The target was a DUF3820 family protein from Bacteroidota, with the sequence: MHDAPGNKTAMINAPSLPDPSLLQQLVEMKMPFGKYKGTLICDLPTFYLEYFARKGFPAGKMGMLLSTMHEIRQNGLDNLLRPLRKRN

The starting antibody Fv, numbered sequentially along its heavy (HC) and light (LC) chains, was: VH: EVQLVESGGGLVQPGGSLRLSCAASGFTLSTHIMSWVRQAPGKGLEWVSVILANGITFYADSVKGRFTISRHNSKNTLYLQMNSLRAEDTAVYYCARKLSSDEVWGQGTTVTVSS VL: DIVMTQSPSFLSASVGDRVTITCRASQGTDNLFAWYQQKPGKAPKLLIYAADKLASGVPSRFSGSGSGTEFTLTISSLQPEDFATYYCQQLDYSFTFTFGQGTKLEIK

Backbone model:
Amino acid sequence: MHDAPGNKTAMINAPSLPDPSLLQQLVEMKMPFGKYKGTLICDLPTFYLEYFARKGFPAGKMGMLLSTMHEIRQNGLDNLLRPLRKRN
Amino acid sequence: EVQLVESGGGLVQPGGSLRLSCAASGFTLSTHIMSWVRQAPGKGLEWVSVILANGITFYADSVKGRFTISRHNSKNTLYLQMNSLRAEDTAVYYCARKLSSDEVWGQGTTVTVSS
Amino acid sequence: DIVMTQSPSFLSASVGDRVTITCRASQGTDNLFAWYQQKPGKAPKLLIYAADKLASGVPSRFSGSGSGTEFTLTISSLQPEDFATYYCQQLDYSFTFTFGQGTKLEIK
Repeated sequence: MHDAPGNKTAMINAPSLPDPSLLQQLVEMKMPFGKYKGTLICDLPTFYLEYFARKGFPAGKMGMLLSTMHEIRQNGLDNLLRPLRKRN
Repeated sequence: EVQLVESGGGLVQPGGSLRLSCAASGFTLSTHIMSWVRQAPGKGLEWVSVILANGITFYADSVKGRFTISRHNSKNTLYLQMNSLRAEDTAVYYCARKLSSDEVWGQGTTVTVSS
Repeated sequence: DIVMTQSPSFLSASVGDRVTITCRASQGTDNLFAWYQQKPGKAPKLLIYAADKLASGVPSRFSGSGSGTEFTLTISSLQPEDFATYYCQQLDYSFTFTFGQGTKLEIK
């Protein structure tokens, strides 16, 4: 059970079951559009994440993943994702 | 000058509720990772919760389901709603702006859970 | 649960000494270690982030090293203002921060 909301009330995530963790999605999901289509979200260049931070992140799940990846990059937390890449 | 000031601590009975506030000045709170950390009397530091700039939250296992971190952007204020309080929640509660090279901490607010 | 164990828990040293504090994690997340200093009645202060990077305004006598599950804070020449309690902290892949139990450093 993840810490993020997943029931019908105020959020902490339980699955609408089962969902991958937010961080796991950063290492599994690929950019669905743009110059870096097909690139894993966690592999996006810093300048591209910064472009979205200036312009505004997309709505919905993709915006959440991109803004989370931007925060990870800005805070030097990329190594947080390393063990998750080895999971499969 | 960047400052964080916690408030809302006090004495509360077990099972009670309390909301802590952390007023930020000198920066925009909603653009940073913000955290609560507590320290029981005579004990070490214990992380409680974090909220990312995009609003995603994480919690220590000891507080999941009982505590809620939130913020009010126009008031530039971070909150910790604490429900179902237990004696082991007695501590000084600090709020902090988490950056990799430049962190800012408040001076803390004291919560005492006692019958 | 990740357990962070600092050694020693208590240390007495003289001004000018080289001091080393070690932190072991039950599980490692490579380079997601930080070191904090806390003086009585004060909030913690970040010293080292990313295992070996000096935080803003921290004197160069402080340094960090290590990888995997073992990390070290070194004070190369102890100053009177350095007596405090020191904590390591790890961030793990569950986005959980864990502090060590602390090392109290006293000056002889």

All structures and effects on binding were computed predictions rather than measurements.

The first step, HC Asn54→Arg, replaced a CDR-H2 residue that hydrogen-bonded to target Ser67 and Thr68 and, through its backbone, to Glu71. Predicted affinity fell sharply. No reliable pose emerged, suggesting that the long, charged arginine could not reproduce the bonds of a compact amide.

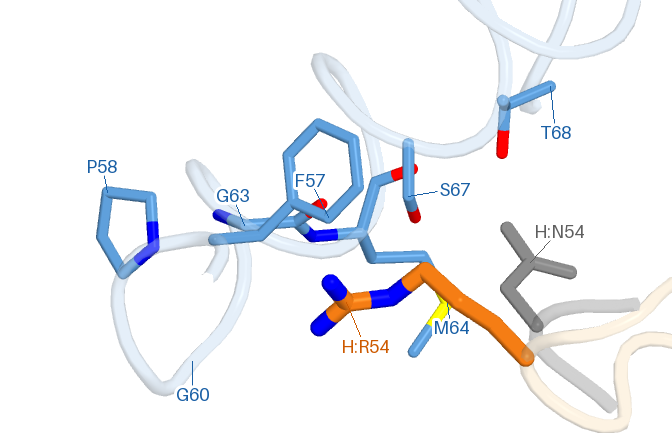
HC Asn54→Arg near target Met64, Ser67 and Thr68, with the old side chain gray, the new one orange and target residues blue. In every panel, a dashed line is a polar contact in that particular model; the text counts only contacts that most of the models share.

HC Asn54→His + HC Leu99→Thr + HC Ser100→His altered the same asparagine and two CDR-H3 residues that grazed target Asn75. When these entered the parent sequence, modelled binding declined steeply. The complex became uncertain; loss of the asparagine's bonds was a plausible cause, although no replacement was isolated.

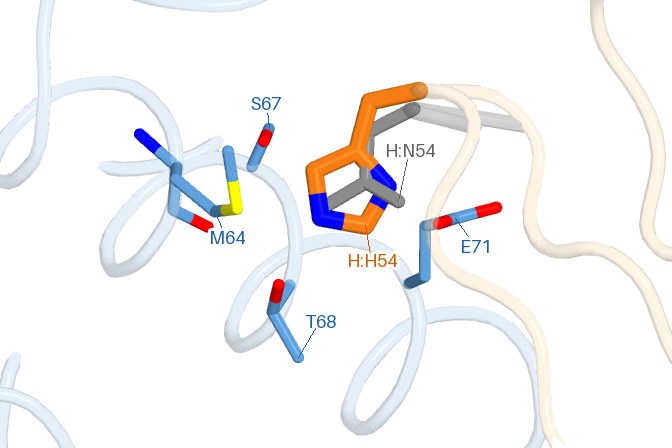
HC Asn54→His beside target Ser67, Thr68 and Glu71.

HC Ala53→Leu enlarged the adjacent residue, whose backbone hydrogen-bonded to target Glu71. It severely impaired predicted binding. The antibody could no longer be placed with confidence, perhaps because the loop needed a small side chain to bring its backbone against the glutamate.

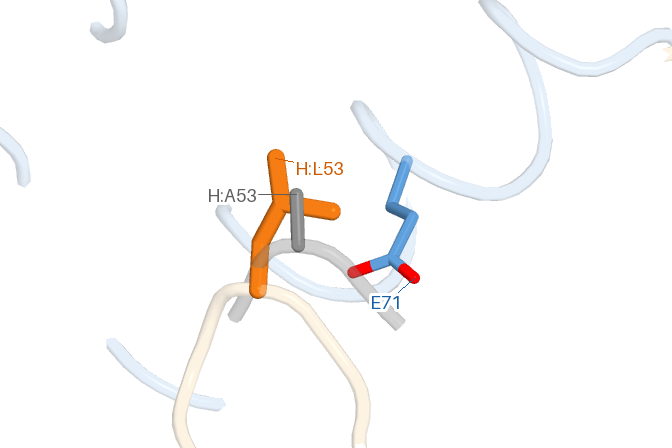
HC Ala53→Leu beside target Glu71.

The next step was HC Ser100→Leu + LC Leu32→His + LC Phe95→Met. The serine had brushed target Asn75, the CDR-L1 leucine lay against target Leu77, Asn79 and Leu80, and the CDR-L3 phenylalanine met target Leu23 and Leu80. The combination weakened computed binding. No dependable pose remained, and poorer packing around the target leucines was one possible explanation.

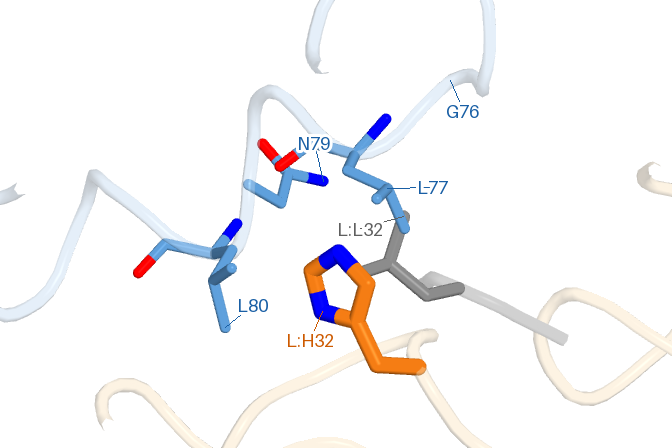
LC Leu32→His near target Leu77, Asn79 and Leu80.

LC Asp30→Thr removed a CDR-L1 carboxylate that formed a salt bridge with target Arg82. With it, the design ranked above the parent sequence as a predicted binder, and the replacement was carried forward. Threonine rested against target Asn79 and Pro83. That packing may have outweighed the ion pair, since salt bridges exposed to water often contribute little.

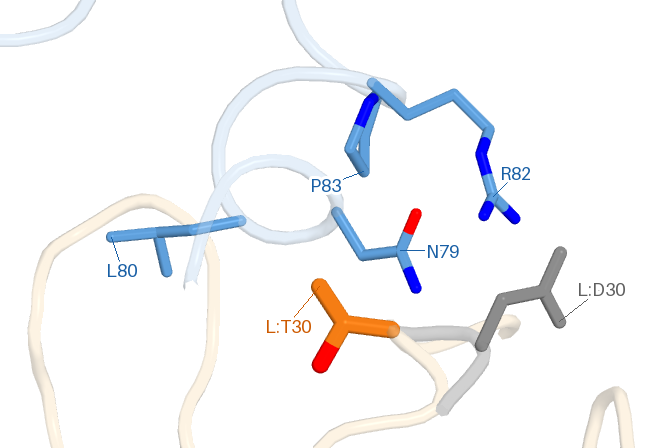
LC Asp30→Thr near target Asn79, Arg82 and Pro83.

LC Leu32→Lys introduced a charge where leucine now touched target Leu77 and Leu80. It was strongly unfavorable for modelled binding. The pose was unresolved, consistent with the cost of burying an ammonium group against nonpolar side chains.

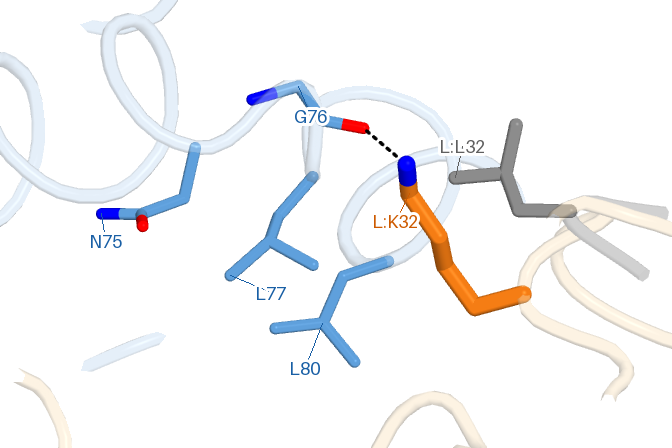
LC Leu32→Lys beside target Leu77 and Leu80.

LC Leu91→Arg replaced a CDR-L3 residue that also contacted target Leu80. Expected affinity dropped greatly. No trustworthy arrangement was found, probably because the leucine patch offered nothing to compensate a buried guanidinium group.

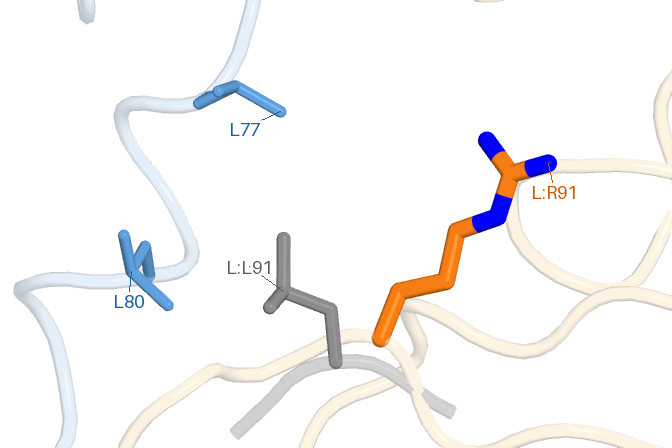
LC Leu91→Arg beside target Leu77 and Leu80.

HC Leu52→Arg + LC Leu91→Arg + LC Tyr93→His changed residues lying against target Glu71, Leu80, and the Pro83 and Leu84 pair, respectively. On their introduction, computed binding deteriorated sharply. New contacts could not be assigned. LC Leu91→Arg had caused a large loss alone, so the step revealed little about the other two.

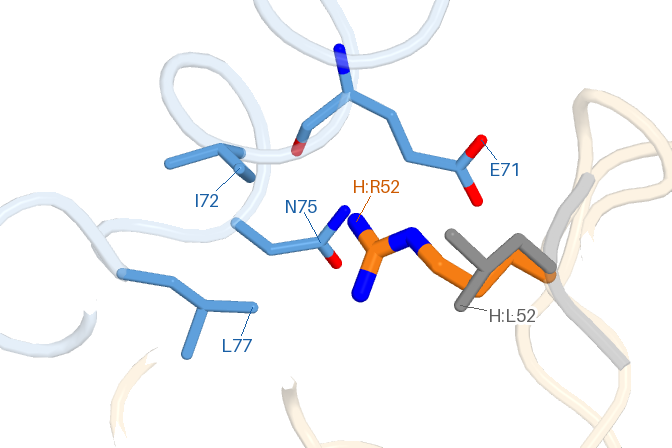
HC Leu52→Arg near target Glu71, Ile72, Asn75 and Leu77.

HC Leu52→Trp put a large aromatic ring where the CDR-H2 leucine had met target Glu71. It impaired predicted binding. Tryptophan reached target Glu71, Ile72 and Leu77, and the pose shifted. HC Thr57 gained a hydrogen bond to the backbone of target Ser16, HC Phe58 met target Pro18, and LC Asn31 bonded to target Asn79. However, LC Thr30 lost target Pro83 and LC Tyr93 lost target Leu84, suggesting that this packing mattered more than the additions.

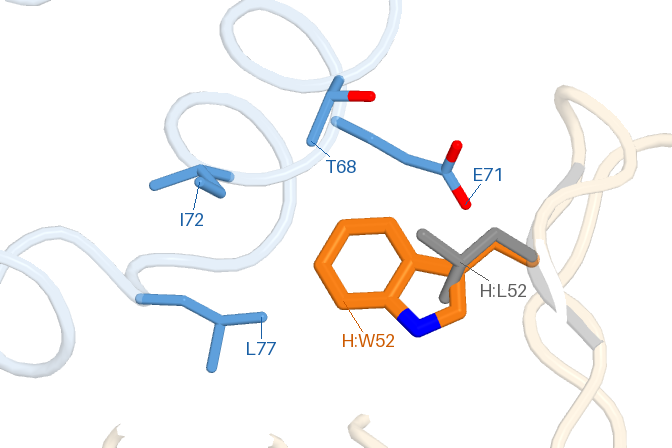
HC Leu52→Trp near target Glu71, Ile72 and Leu77.

In LC Thr30→Tyr + LC Leu91→Asn + LC Phe95→Gly, the threonine had touched target Asn79 and Pro83, while the other two shared target Leu80 and the phenylalanine also reached Leu23. The variant was predicted to rank far below the parent sequence. Its placement was uncertain, plausibly because two hydrophobic contacts were removed together, although the bulky tyrosine may have contributed.

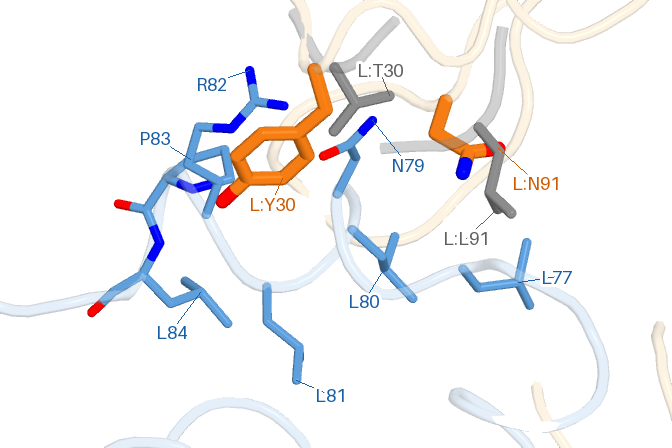
LC Leu91→Asn + LC Thr30→Tyr near target Asn79, Leu80 and Pro83.

LC Tyr93→Ser removed a CDR-L3 ring that lay against target Pro83 and Leu84. It was favorable for modelled binding and joined LC Thr30 in the parent sequence. Serine still touched target Leu84. The contacts did not explain the gain, though a smaller residue may have let the loop settle more easily against the helix.

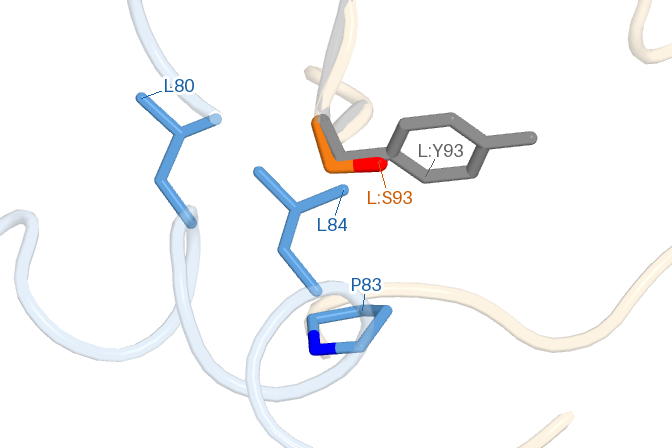
LC Tyr93→Ser near target Leu80, Pro83 and Leu84.

LC Ala55→Gly removed a methyl group from a CDR-L2 position without persistent target contact. Predicted affinity stayed about the same, and the replacement was not kept. Glycine likewise made no lasting contact, which probably explained the indifference.

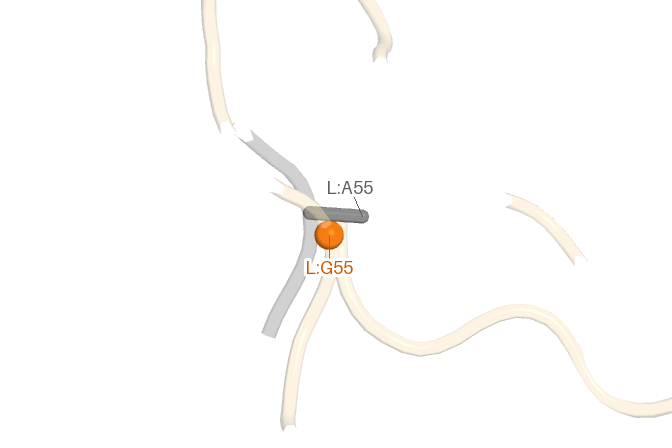
LC Ala55→Gly, with no target residue close enough to draw.

HC Asn54→Asp + LC Leu32→Met + LC Phe95→Asp changed the residue bonding to target Ser67, Thr68 and Glu71, together with two that covered target Leu23, Leu77, Asn79 and Leu80. When they were introduced, computed binding declined drastically. No pose could be trusted. Aspartate lacks the amide's hydrogen-bond donor and is poorly suited to a leucine surface, so either new charge could have been responsible; the methionine's effect remained unknown.

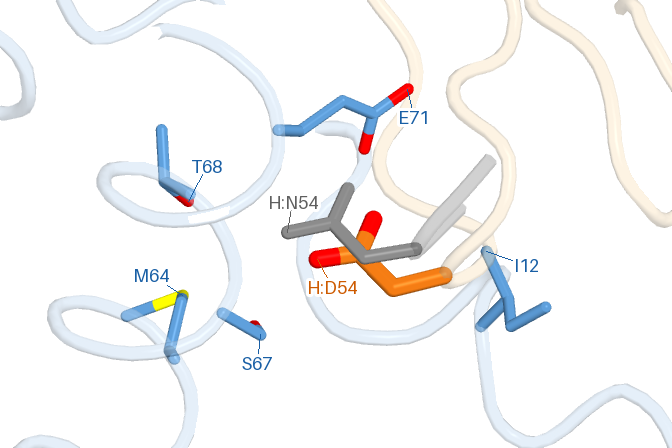
HC Asn54→Asp beside target Ser67, Thr68 and Glu71.

LC Ala51→Val enlarged another CDR-L2 residue that did not consistently touch the target. It scarcely moved expected binding, and the parent sequence was retained. Valine also formed no stable contact, so its added bulk presumably had nothing on the target to engage.

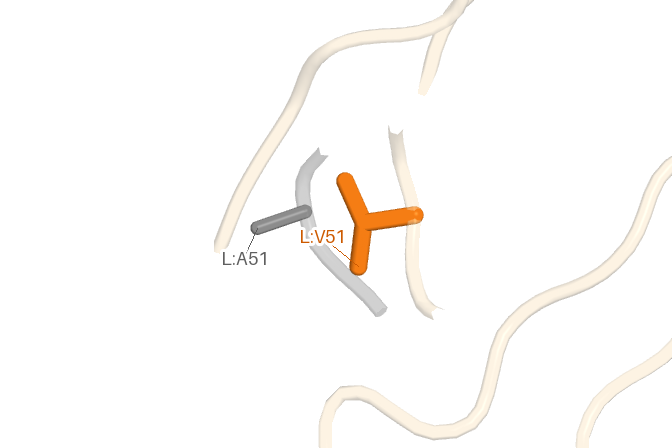
LC Ala51→Val, with no target residue within drawing distance.

In HC Thr31→Ser + HC Ile56→Val + HC Thr57→Ile, only the CDR-H2 isoleucine had steady partners, target Leu22 and Met64. The combination improved predicted binding and was kept. Valine preserved both contacts, HC Ser31 and HC Ile57 made no lasting ones, and LC Thr29 newly met target Pro83. A subtle adjustment of fit was possible, but no single replacement could be credited.

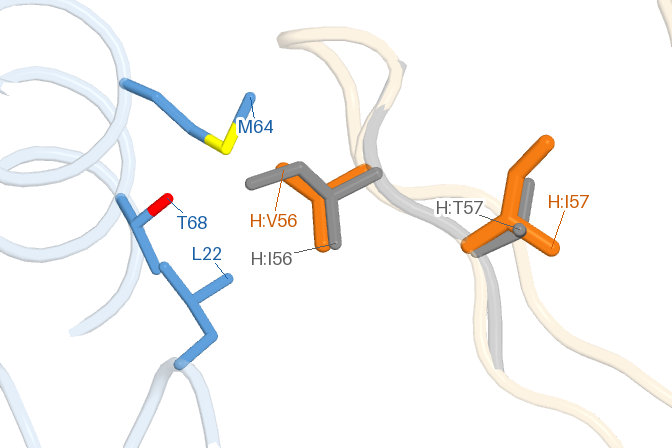
HC Ile56→Val + HC Thr57→Ile near target Leu22, Met64 and Thr68.

The best design overall thus carried HC Thr31→Ser + HC Ile56→Val + HC Thr57→Ile + LC Asp30→Thr + LC Tyr93→Ser. It had a confidently modelled interface and ranked far above the start in predicted binding.

Its sequence was: VH: EVQLVESGGGLVQPGGSLRLSCAASGFTLSSHIMSWVRQAPGKGLEWVSVILANGVIFYADSVKGRFTISRHNSKNTLYLQMNSLRAEDTAVYYCARKLSSDEVWGQGTTVTVSS VL: DIVMTQSPSFLSASVGDRVTITCRASQGTTNLFAWYQQKPGKAPKLLIYAADKLASGVPSRFSGSGSGTEFTLTISSLQPEDFATYYCQQLDSSFTFTFGQGTKLEIK

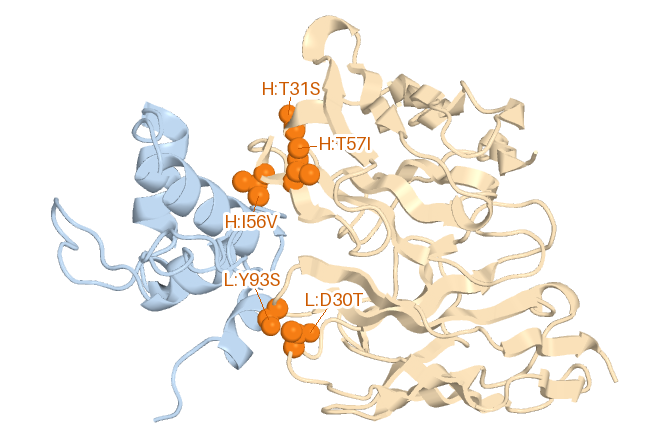
The whole final complex, with the target pale blue, the binder pale orange and side chains differing from the start as orange spheres.

Taken together, the predictions favored a compact polar anchor beside uncharged packing. In CDR-H2, this meant a small HC Ala53 and the amide of HC Asn54 facing target Ser67, Thr68 and Glu71, flanked by moderate aliphatic residues: HC Leu52 against target Glu71 and HC Val56 against target Leu22 and Met64. Around target Leu80, Leu77 and Leu23, they favored hydrophobic side chains, supplied by LC Leu32, LC Leu91 and LC Phe95 and joined by HC Leu99. Near target Asn79, Pro83 and Leu84, they preferred small, neutral residues such as LC Thr30 and LC Ser93. They disfavored charges against the leucine patch and added bulk at HC positions 52 to 54, even where a larger residue made new contacts.